A tryptophan stands at one end of the binding site on this target, a phosphomevalonate dehydratase small subunit-like domain-containing protein from the Terrabacteria group. The binder is a 64-residue minibinder. Every structure and outcome here is a computed prediction, untested by experiment.

Target sequence: MKEFKGRVVIPGQCSAKALVSHVGFNTLASYQTSFLTGDKKATCSDQNNPDIYKKPMAGVALCLPQTIGSTTGGMILYTAADYGRQPACMLFSGPIDSIGAAGVLLADIWTDAKMPTIDSLGEEFLSYVQTGMQITVRDGGVVEVSE

Starting binder: HDEDDEESGGSGSVRRKRKEYKEQLLELIQELIYAENAGDPEESERIEKKMMEINEKMEELDKQ

A model of the two together, with the target as the first chain:
Amino acid sequence: MKEFKGRVVIPGQCSAKALVSHVGFNTLASYQTSFLTGDKKATCSDQNNPDIYKKPMAGVALCLPQTIGSTTGGMILYTAADYGRQPACMLFSGPIDSIGAAGVLLADIWTDAKMPTIDSLGEEFLSYVQTGMQITVRDGGVVEVSE
Amino acid sequence: HDEDDEESGGSGSVRRKRKEYKEQLLELIQELIYAENAGDPEESERIEKKMMEINEKMEELDKQ
């Protein structure tokens, strides 16, 4: 078990399996097939993201450096939350980008979904965590990682 | 699909506007996906501008 600490963007606690993206997370590309087909597991459709392509995103602890894509990409994240297909939490290694920030805030205000969001966890966090590890998000921006 | 200018009205009016903006946004997202898949950047940009307008209205509504 190893602990990391970041800045709280959206407060809350969760426990979930990690899904790790070492490249930017494109919200539209990742959720596109889920929105078109109704796939409730939200299997990632972003062929340009080899870390998470074809892996289910619903209910994971999504670990990422940043969101990328169109300035409207935050609305995609909101829509995923509205459909109940959002990650259980979003864990950013760096400071959250404007796309991600808009998305997690909109989801928090306009949906009943719980999506705790921590940023600035550091590159060591993203290098240490591997897809499938257990993540526990605690109050105060504490993120516990275990096998 | 014009927006109601009485957004500062009673709670029923605010709740109705929230539902309308949410429905409009969901429809626009589906259109954006189709425009992106068709490789139509002019249509994608048009849709994104509408999405930004809806977001601004949602933010304004939350200040009430």
């Amino acid at each position: 078990m190893k602990e990391f600490k970041g800045r709280v963007v959206i407060p809350g606690q969760c426990s979930a399996k990690a899904l790790v993206s070492h490249v930017g997370f494109n919200t539209l590309a990742s959720y596109q097939t889920s929105f078109l087909t109704g796939d409730k597991k939200a299997t990632c459709s972003d062929q340009n993201n080899p870390d998470i392509y074809k892996k289910p995103m619903a209910g994971v602890a999504l670990c990422l450096p940043q969101t990328i894509g169109s300035t409207t990409g935050g609305m995609i994240l909101y829509t995923a939350a509205d459909y109940g297909r959002q990650p259980a939490c979003m864990l950013f290694s760096g400071p959250i980008d404007s796309i991600g920030a808009a998305g997690v805030l909109l989801a928090d205000i306009w949906t009943d979904a719980k999506m705790p969001t921590i940023d600035s966890l550091g590159e060591e966090f993203l290098s240490y965590v591997q897809t499938g590890m257990q993540i526990t998000v605690r109050d105060g921006g504490v993120v516990e990682v275990s096998e | 699909h014009d927006e109601d200018d009485e957004e500062s009205g009673g709670s029923g009016s605010v709740r109705r506007k929230r539902k309308e903006y949410k429905e409009q946004l969901l429809e626009l997202i589906q259109e954006l996906i189709y425009a992106e898949n068709a490789g139509d950047p002019e249509e994608s940009e048009r849709i994104e501008k509408k999405m930004m307008e809806i977001n601004e209205k949602m933010e304004e509504l939350d200040k009430q």

Two binder helices meet the target. On helix 1, L25, L26, I29, L32 and I33 cover a largely nonpolar surface that includes target L28, F35, L36, M75 and Y78. Helix 2 runs from target S70 and T72, past M75, to that tryptophan, W110. Each variant makes swaps in the current lead, the best binder so far, and is compared with it.

## Variant 1

Q: What do M52H and D62S do to the starting binder?

A: Predicted affinity is higher, and both swaps are kept. On helix 2, M52 touches only target T72, whereas H52 lies against T71, T72 and M75 and hydrogen-bonds to T71. A ring with polar nitrogens plausibly suits these threonines. Binder S62 stays against target W110 but lacks the aspartate's hydrogen bond. Neither swap can be credited alone.

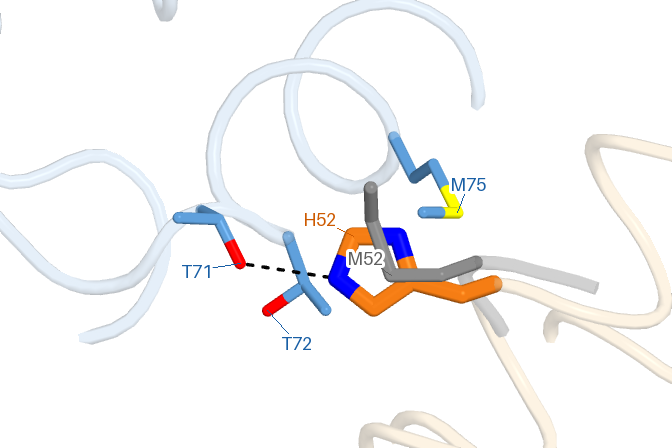
M52H beside target T71, T72 and M75, with the old side chain gray, the new one orange and target residues blue. The close-ups each come from a single predicted structure, whose polar contacts are dashed; the discussion ignores those that don't recur across predictions.

## Variant 2

Q: How does Q30K, on helix 1, fare?

A: It gives higher predicted affinity and joins the current lead. The glutamine's hydrogen bond to the backbone of target F35 gives way to lysine packing against target L36. Lysine's long hydrocarbon stem may be a better match for this nonpolar spot.

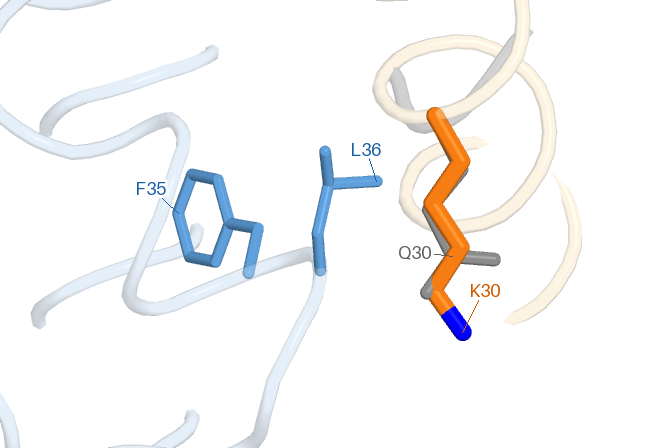
Q30K with target F35 and L36.

## Variant 3

Q: What follows from K19R with E59A?

A: Predicted affinity is higher again, so both carry forward. Binder position 19 has no lasting contact with either side chain. On helix 2, E59 only grazes target W110, while A59 settles against it, and binder S62 gains a hydrogen bond to the same tryptophan. A small, helix-favoring alanine may let the ring sit closer, though a contribution from K19R cannot be excluded.

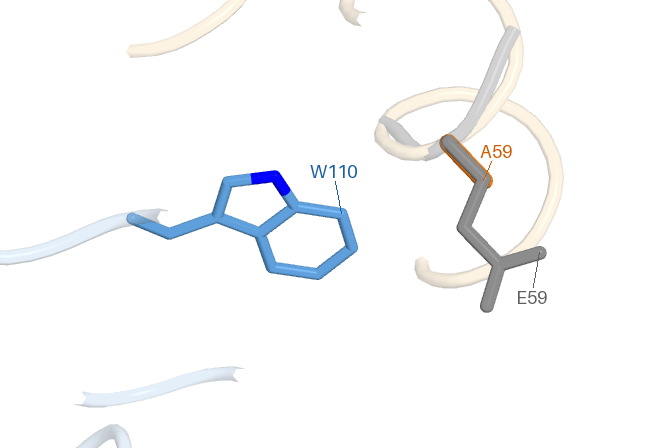
E59A with target W110.

## Variant 4

Q: What happens when helix 1 takes K22H and L26I?

A: The pair leaves predicted affinity much lower and is dropped. Binder K22 forms a salt bridge with target D82 and a hydrogen bond to the W110 backbone. H22 hydrogen-bonds to target Y78 and D82, but the salt bridge is gone. Meanwhile, L26I trades target F35 and Y83 for T79. Losing the charge pair, the aromatic contacts or both could explain the result.

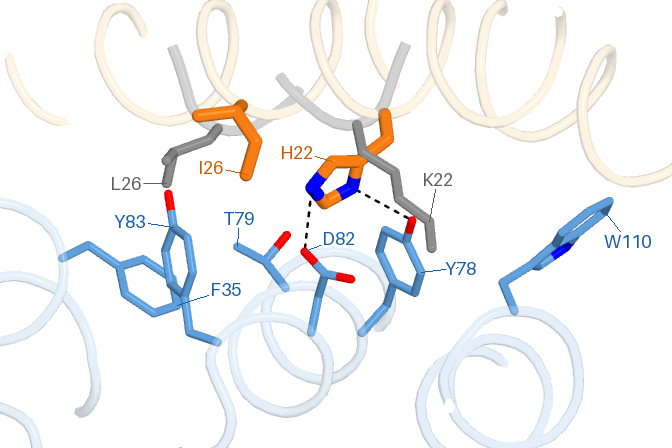
K22H and L26I among target F35, Y78, T79, D82, Y83 and W110.

## Variant 5

Q: How does the binder respond to E48N and H52G?

A: Its predicted affinity is far lower, so the current lead stands. Binder E48 hydrogen-bonds to target S70 and T72, while the shorter N48 reaches only T72. Glycine gives up the histidine's contacts with target T71 and M75 and scarcely meets T72. Farther along, helix 2 loses several contacts with target W110, perhaps because glycine also loosens the helix.

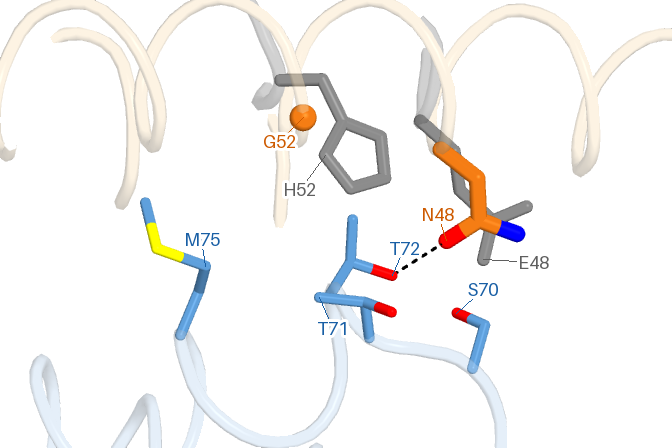
E48N and H52G near target S70, T71, T72 and M75.

## Variant 6

Q: What comes of pairing L25V with I33R?

A: Predicted affinity is much lower, and neither swap stays. In the current lead, L25 rests on target M75 and Y78, and I33 on target L28, Q32 and L36. The variant cannot be placed reliably on the target, so its contacts are unknown. Shortening one nonpolar side chain and putting a charge in place of another probably disrupts the binding face of helix 1.

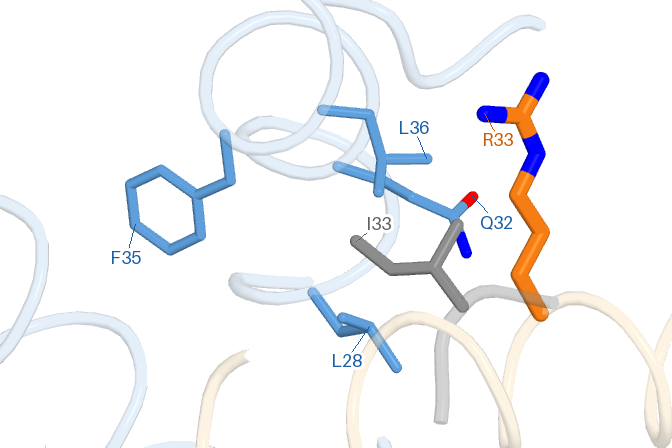
I33R with target L28, Q32, F35 and L36.

## Variant 7

Q: What is the effect of Y34P with E48S?

A: Far lower predicted affinity rules this variant out. P34 loses the tyrosine's contact with target L36, and proline, lacking a backbone NH, may distort helix 1. On helix 2, S48 only brushes target T72, with neither of the glutamate's hydrogen bonds. Serine seems too short to do that job, but either swap could be responsible.

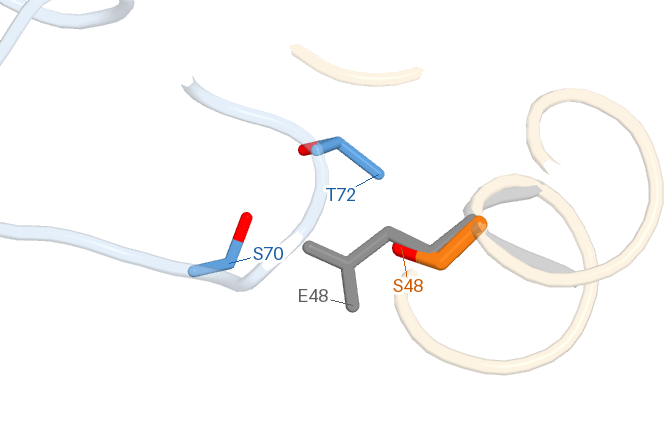
E48S with target S70 and T72.

## Variant 8

Q: What if H52M and A59E restore two starting residues?

A: Predicted affinity is lower, so H52 and A59 remain. M52 makes only glancing contact with target T72 and M75 and cannot supply the hydrogen bond to T71. E59 hardly reaches target W110, and binder S62 loses its hydrogen bond there. This agrees with variants 1 and 3, without separating the two positions.

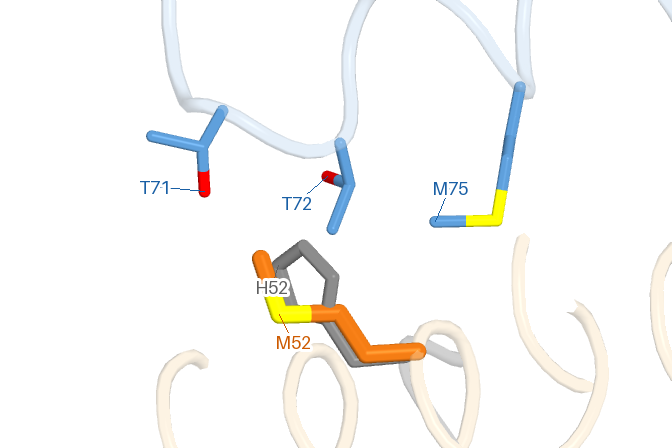
H52M with target T71, T72 and M75.

## Variant 9

Q: How do L25Q and M58V fare together?

A: They make predicted affinity much lower and are set aside. Polar Q25 merely skims target Y78, D82 and Y83, where leucine sits against M75 and Y78. On helix 2, the shorter V58 loses methionine's contact with target W110. Helix 1 picks up a few contacts elsewhere, but they apparently fail to offset the lost nonpolar packing.

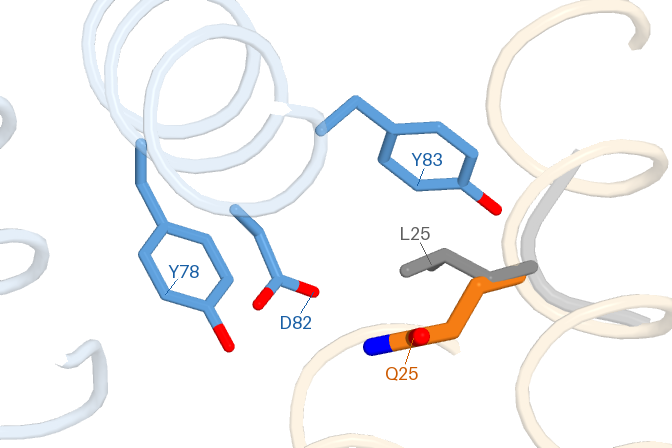
L25Q near target Y78, D82 and Y83, with the old binder laid onto the new pose.

## Variant 10

Q: What do the neighboring swaps M51V and H52Y bring?

A: Predicted affinity comes out far lower, and the current lead is unchanged. Binder M51 and H52 both cover target T72 and M75, with H52 also hydrogen-bonding to T71. No trustworthy arrangement emerges for the variant. Valine may be too short or tyrosine too large, but there are no new contacts to check this against.

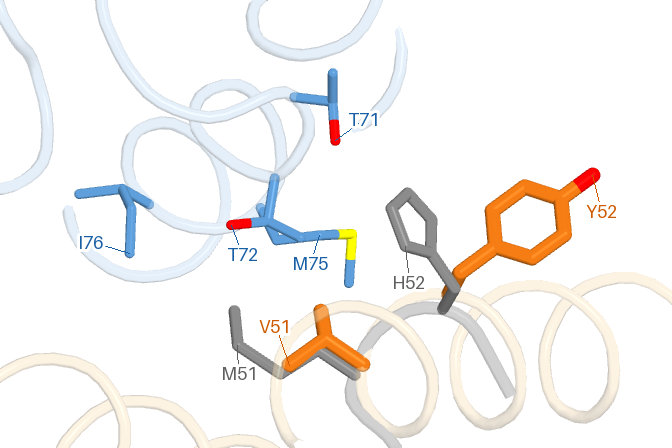
M51V and H52Y with target T71, T72, M75 and I76.

## Variant 11

Q: What does K63A do at the end of helix 2?

A: Predicted affinity is about the same, and the swap is not adopted. Neither lysine nor alanine keeps a steady hold on the target here, which probably explains why removing the charge matters so little.

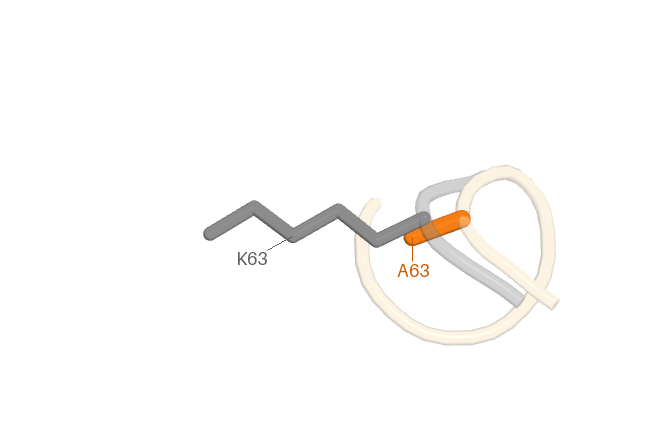
K63A, with no target residue close enough to be drawn.

## Variant 12

Q: How does Y34I compare with the current lead?

A: It leaves predicted affinity essentially unchanged, and Y34 stays. Isoleucine loses the tyrosine's contact with target L36, so that contact appears dispensable. The drop in variant 7 therefore more likely reflects proline's effect on the backbone, E48S or both.

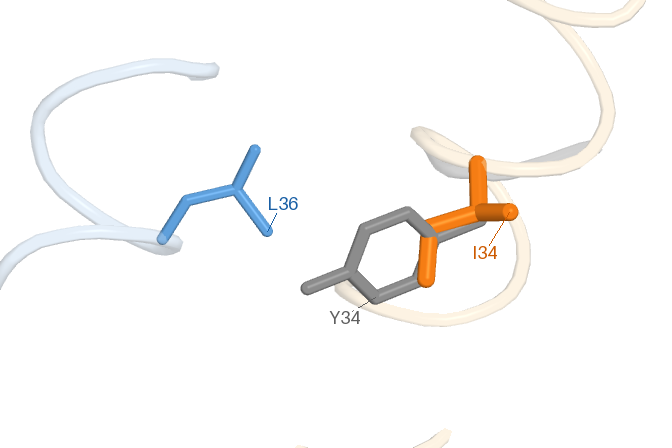
Y34I with target L36.

## Variant 13

Q: What happens with L25K alone?

A: Predicted affinity is much lower, and leucine is retained. K25 still touches target Y78 and gains a salt bridge with D82, but it leaves M75 and the binder shifts. Binder K22 loses its hydrogen bond to the target W110 backbone, and binder E48 its bond to target S70. A new salt bridge seems poor compensation for a well-fitted nonpolar side chain. Variants 6 and 9 fit this reading, and here the position is isolated.

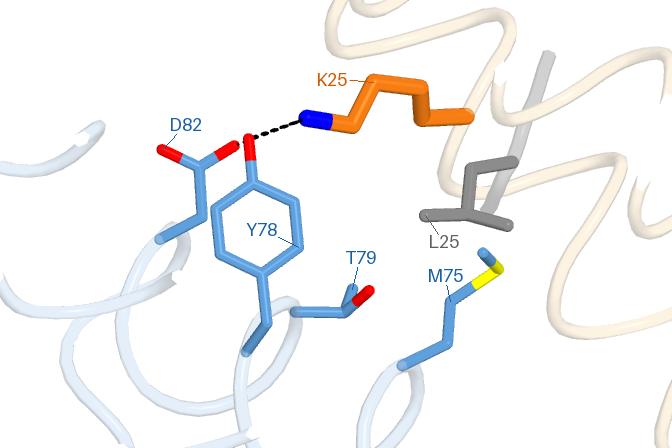
L25K among target M75, Y78, T79 and D82.

## Variant 14

Q: What does R18M do on helix 1?

A: This swap yields higher predicted affinity and enters the current lead. R18 has no stable target contact at this stage, whereas M18 lies against target W110, and binder K22 now packs there too. Flexible, uncharged methionine probably suits the broad indole ring.

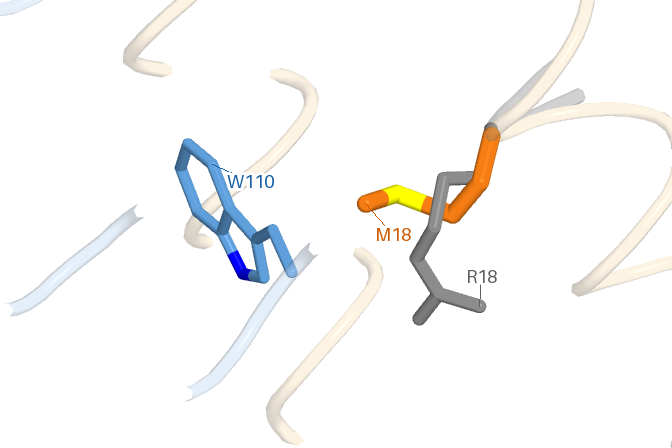
R18M with target W110.

## Variant 15

Q: What results from H52K with N55Y?

A: Predicted affinity is lower, so both are discarded. K52 keeps contact with target T72 and M75 but loses T71 and its hydrogen bond. Y55, like N55, touches target M75 and W110, and it adds L106, but gives up a hydrogen bond to Y78. The extra packing may be worth less than the lost polar contacts.

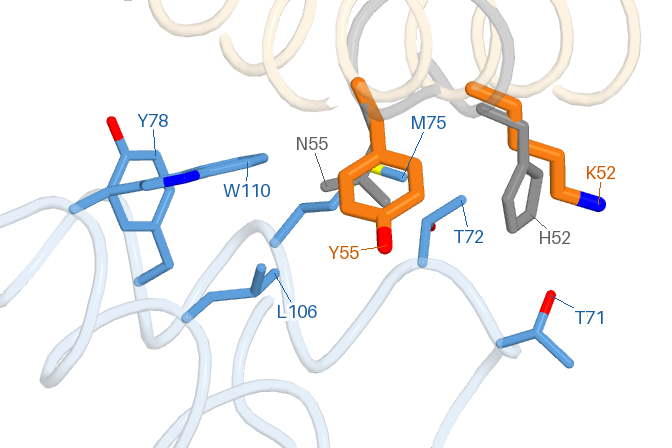
H52K and N55Y with target T71, T72, M75, Y78, L106 and W110.

## Variant 16

Q: How does E48S fare alongside H52F?

A: The variant has far lower predicted affinity and is not kept. F52 covers target T71, T72 and M75 as histidine does, but cannot make its hydrogen bond. S48 loses the bonds to target S70 and T72. With the ring's contacts preserved, the missing hydrogen bonds are a likely cause, although each swap's share is unknown.

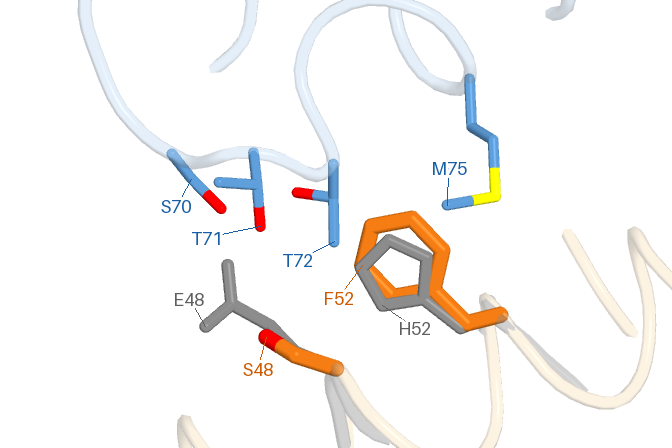
E48S and H52F with target S70, T71, T72 and M75.

## What this target wants

The best design overall is variant 14, which carries R18M, K19R, Q30K, M52H, E59A and D62S. Its predicted affinity is much higher than the starting binder's, and its interface is modelled with confidence.

Final binder: HDEDDEESGGSGSVRRKMREYKEQLLELIKELIYAENAGDPEESERIEKKMHEINEKMAELSKQ

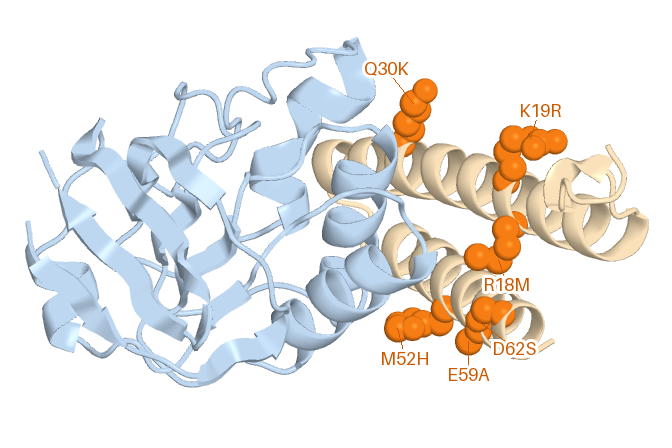
The final complex, with the target pale blue, the binder pale orange and side chains that differ from the start as orange spheres.

The predictions favor a nonpolar center, with binder L25 against target M75 and Y78. Binder L26, I29, L32, I33 and M51 extend that surface, though none is tested alone, and K30 lays its stem on target L36. Around target W110, they favor methionine at binder position 18, accompanied by M58 and the small A59 and S62.

The favored polar contacts, inferred from paired swaps, need the right reach: binder E48 to target S70 and T72, binder H52 to target T71, binder N55 to target Y78, and binder K22 to target D82.

The predictions argue most directly against lysine at binder position 25. Less directly, they discourage shortening the nonpolar side chains or making them polar, trimming E48, replacing H52, and putting glycine or proline into the helices. Binder positions 34 and 63 appear more forgiving, accepting isoleucine and alanine respectively with little change in predicted affinity.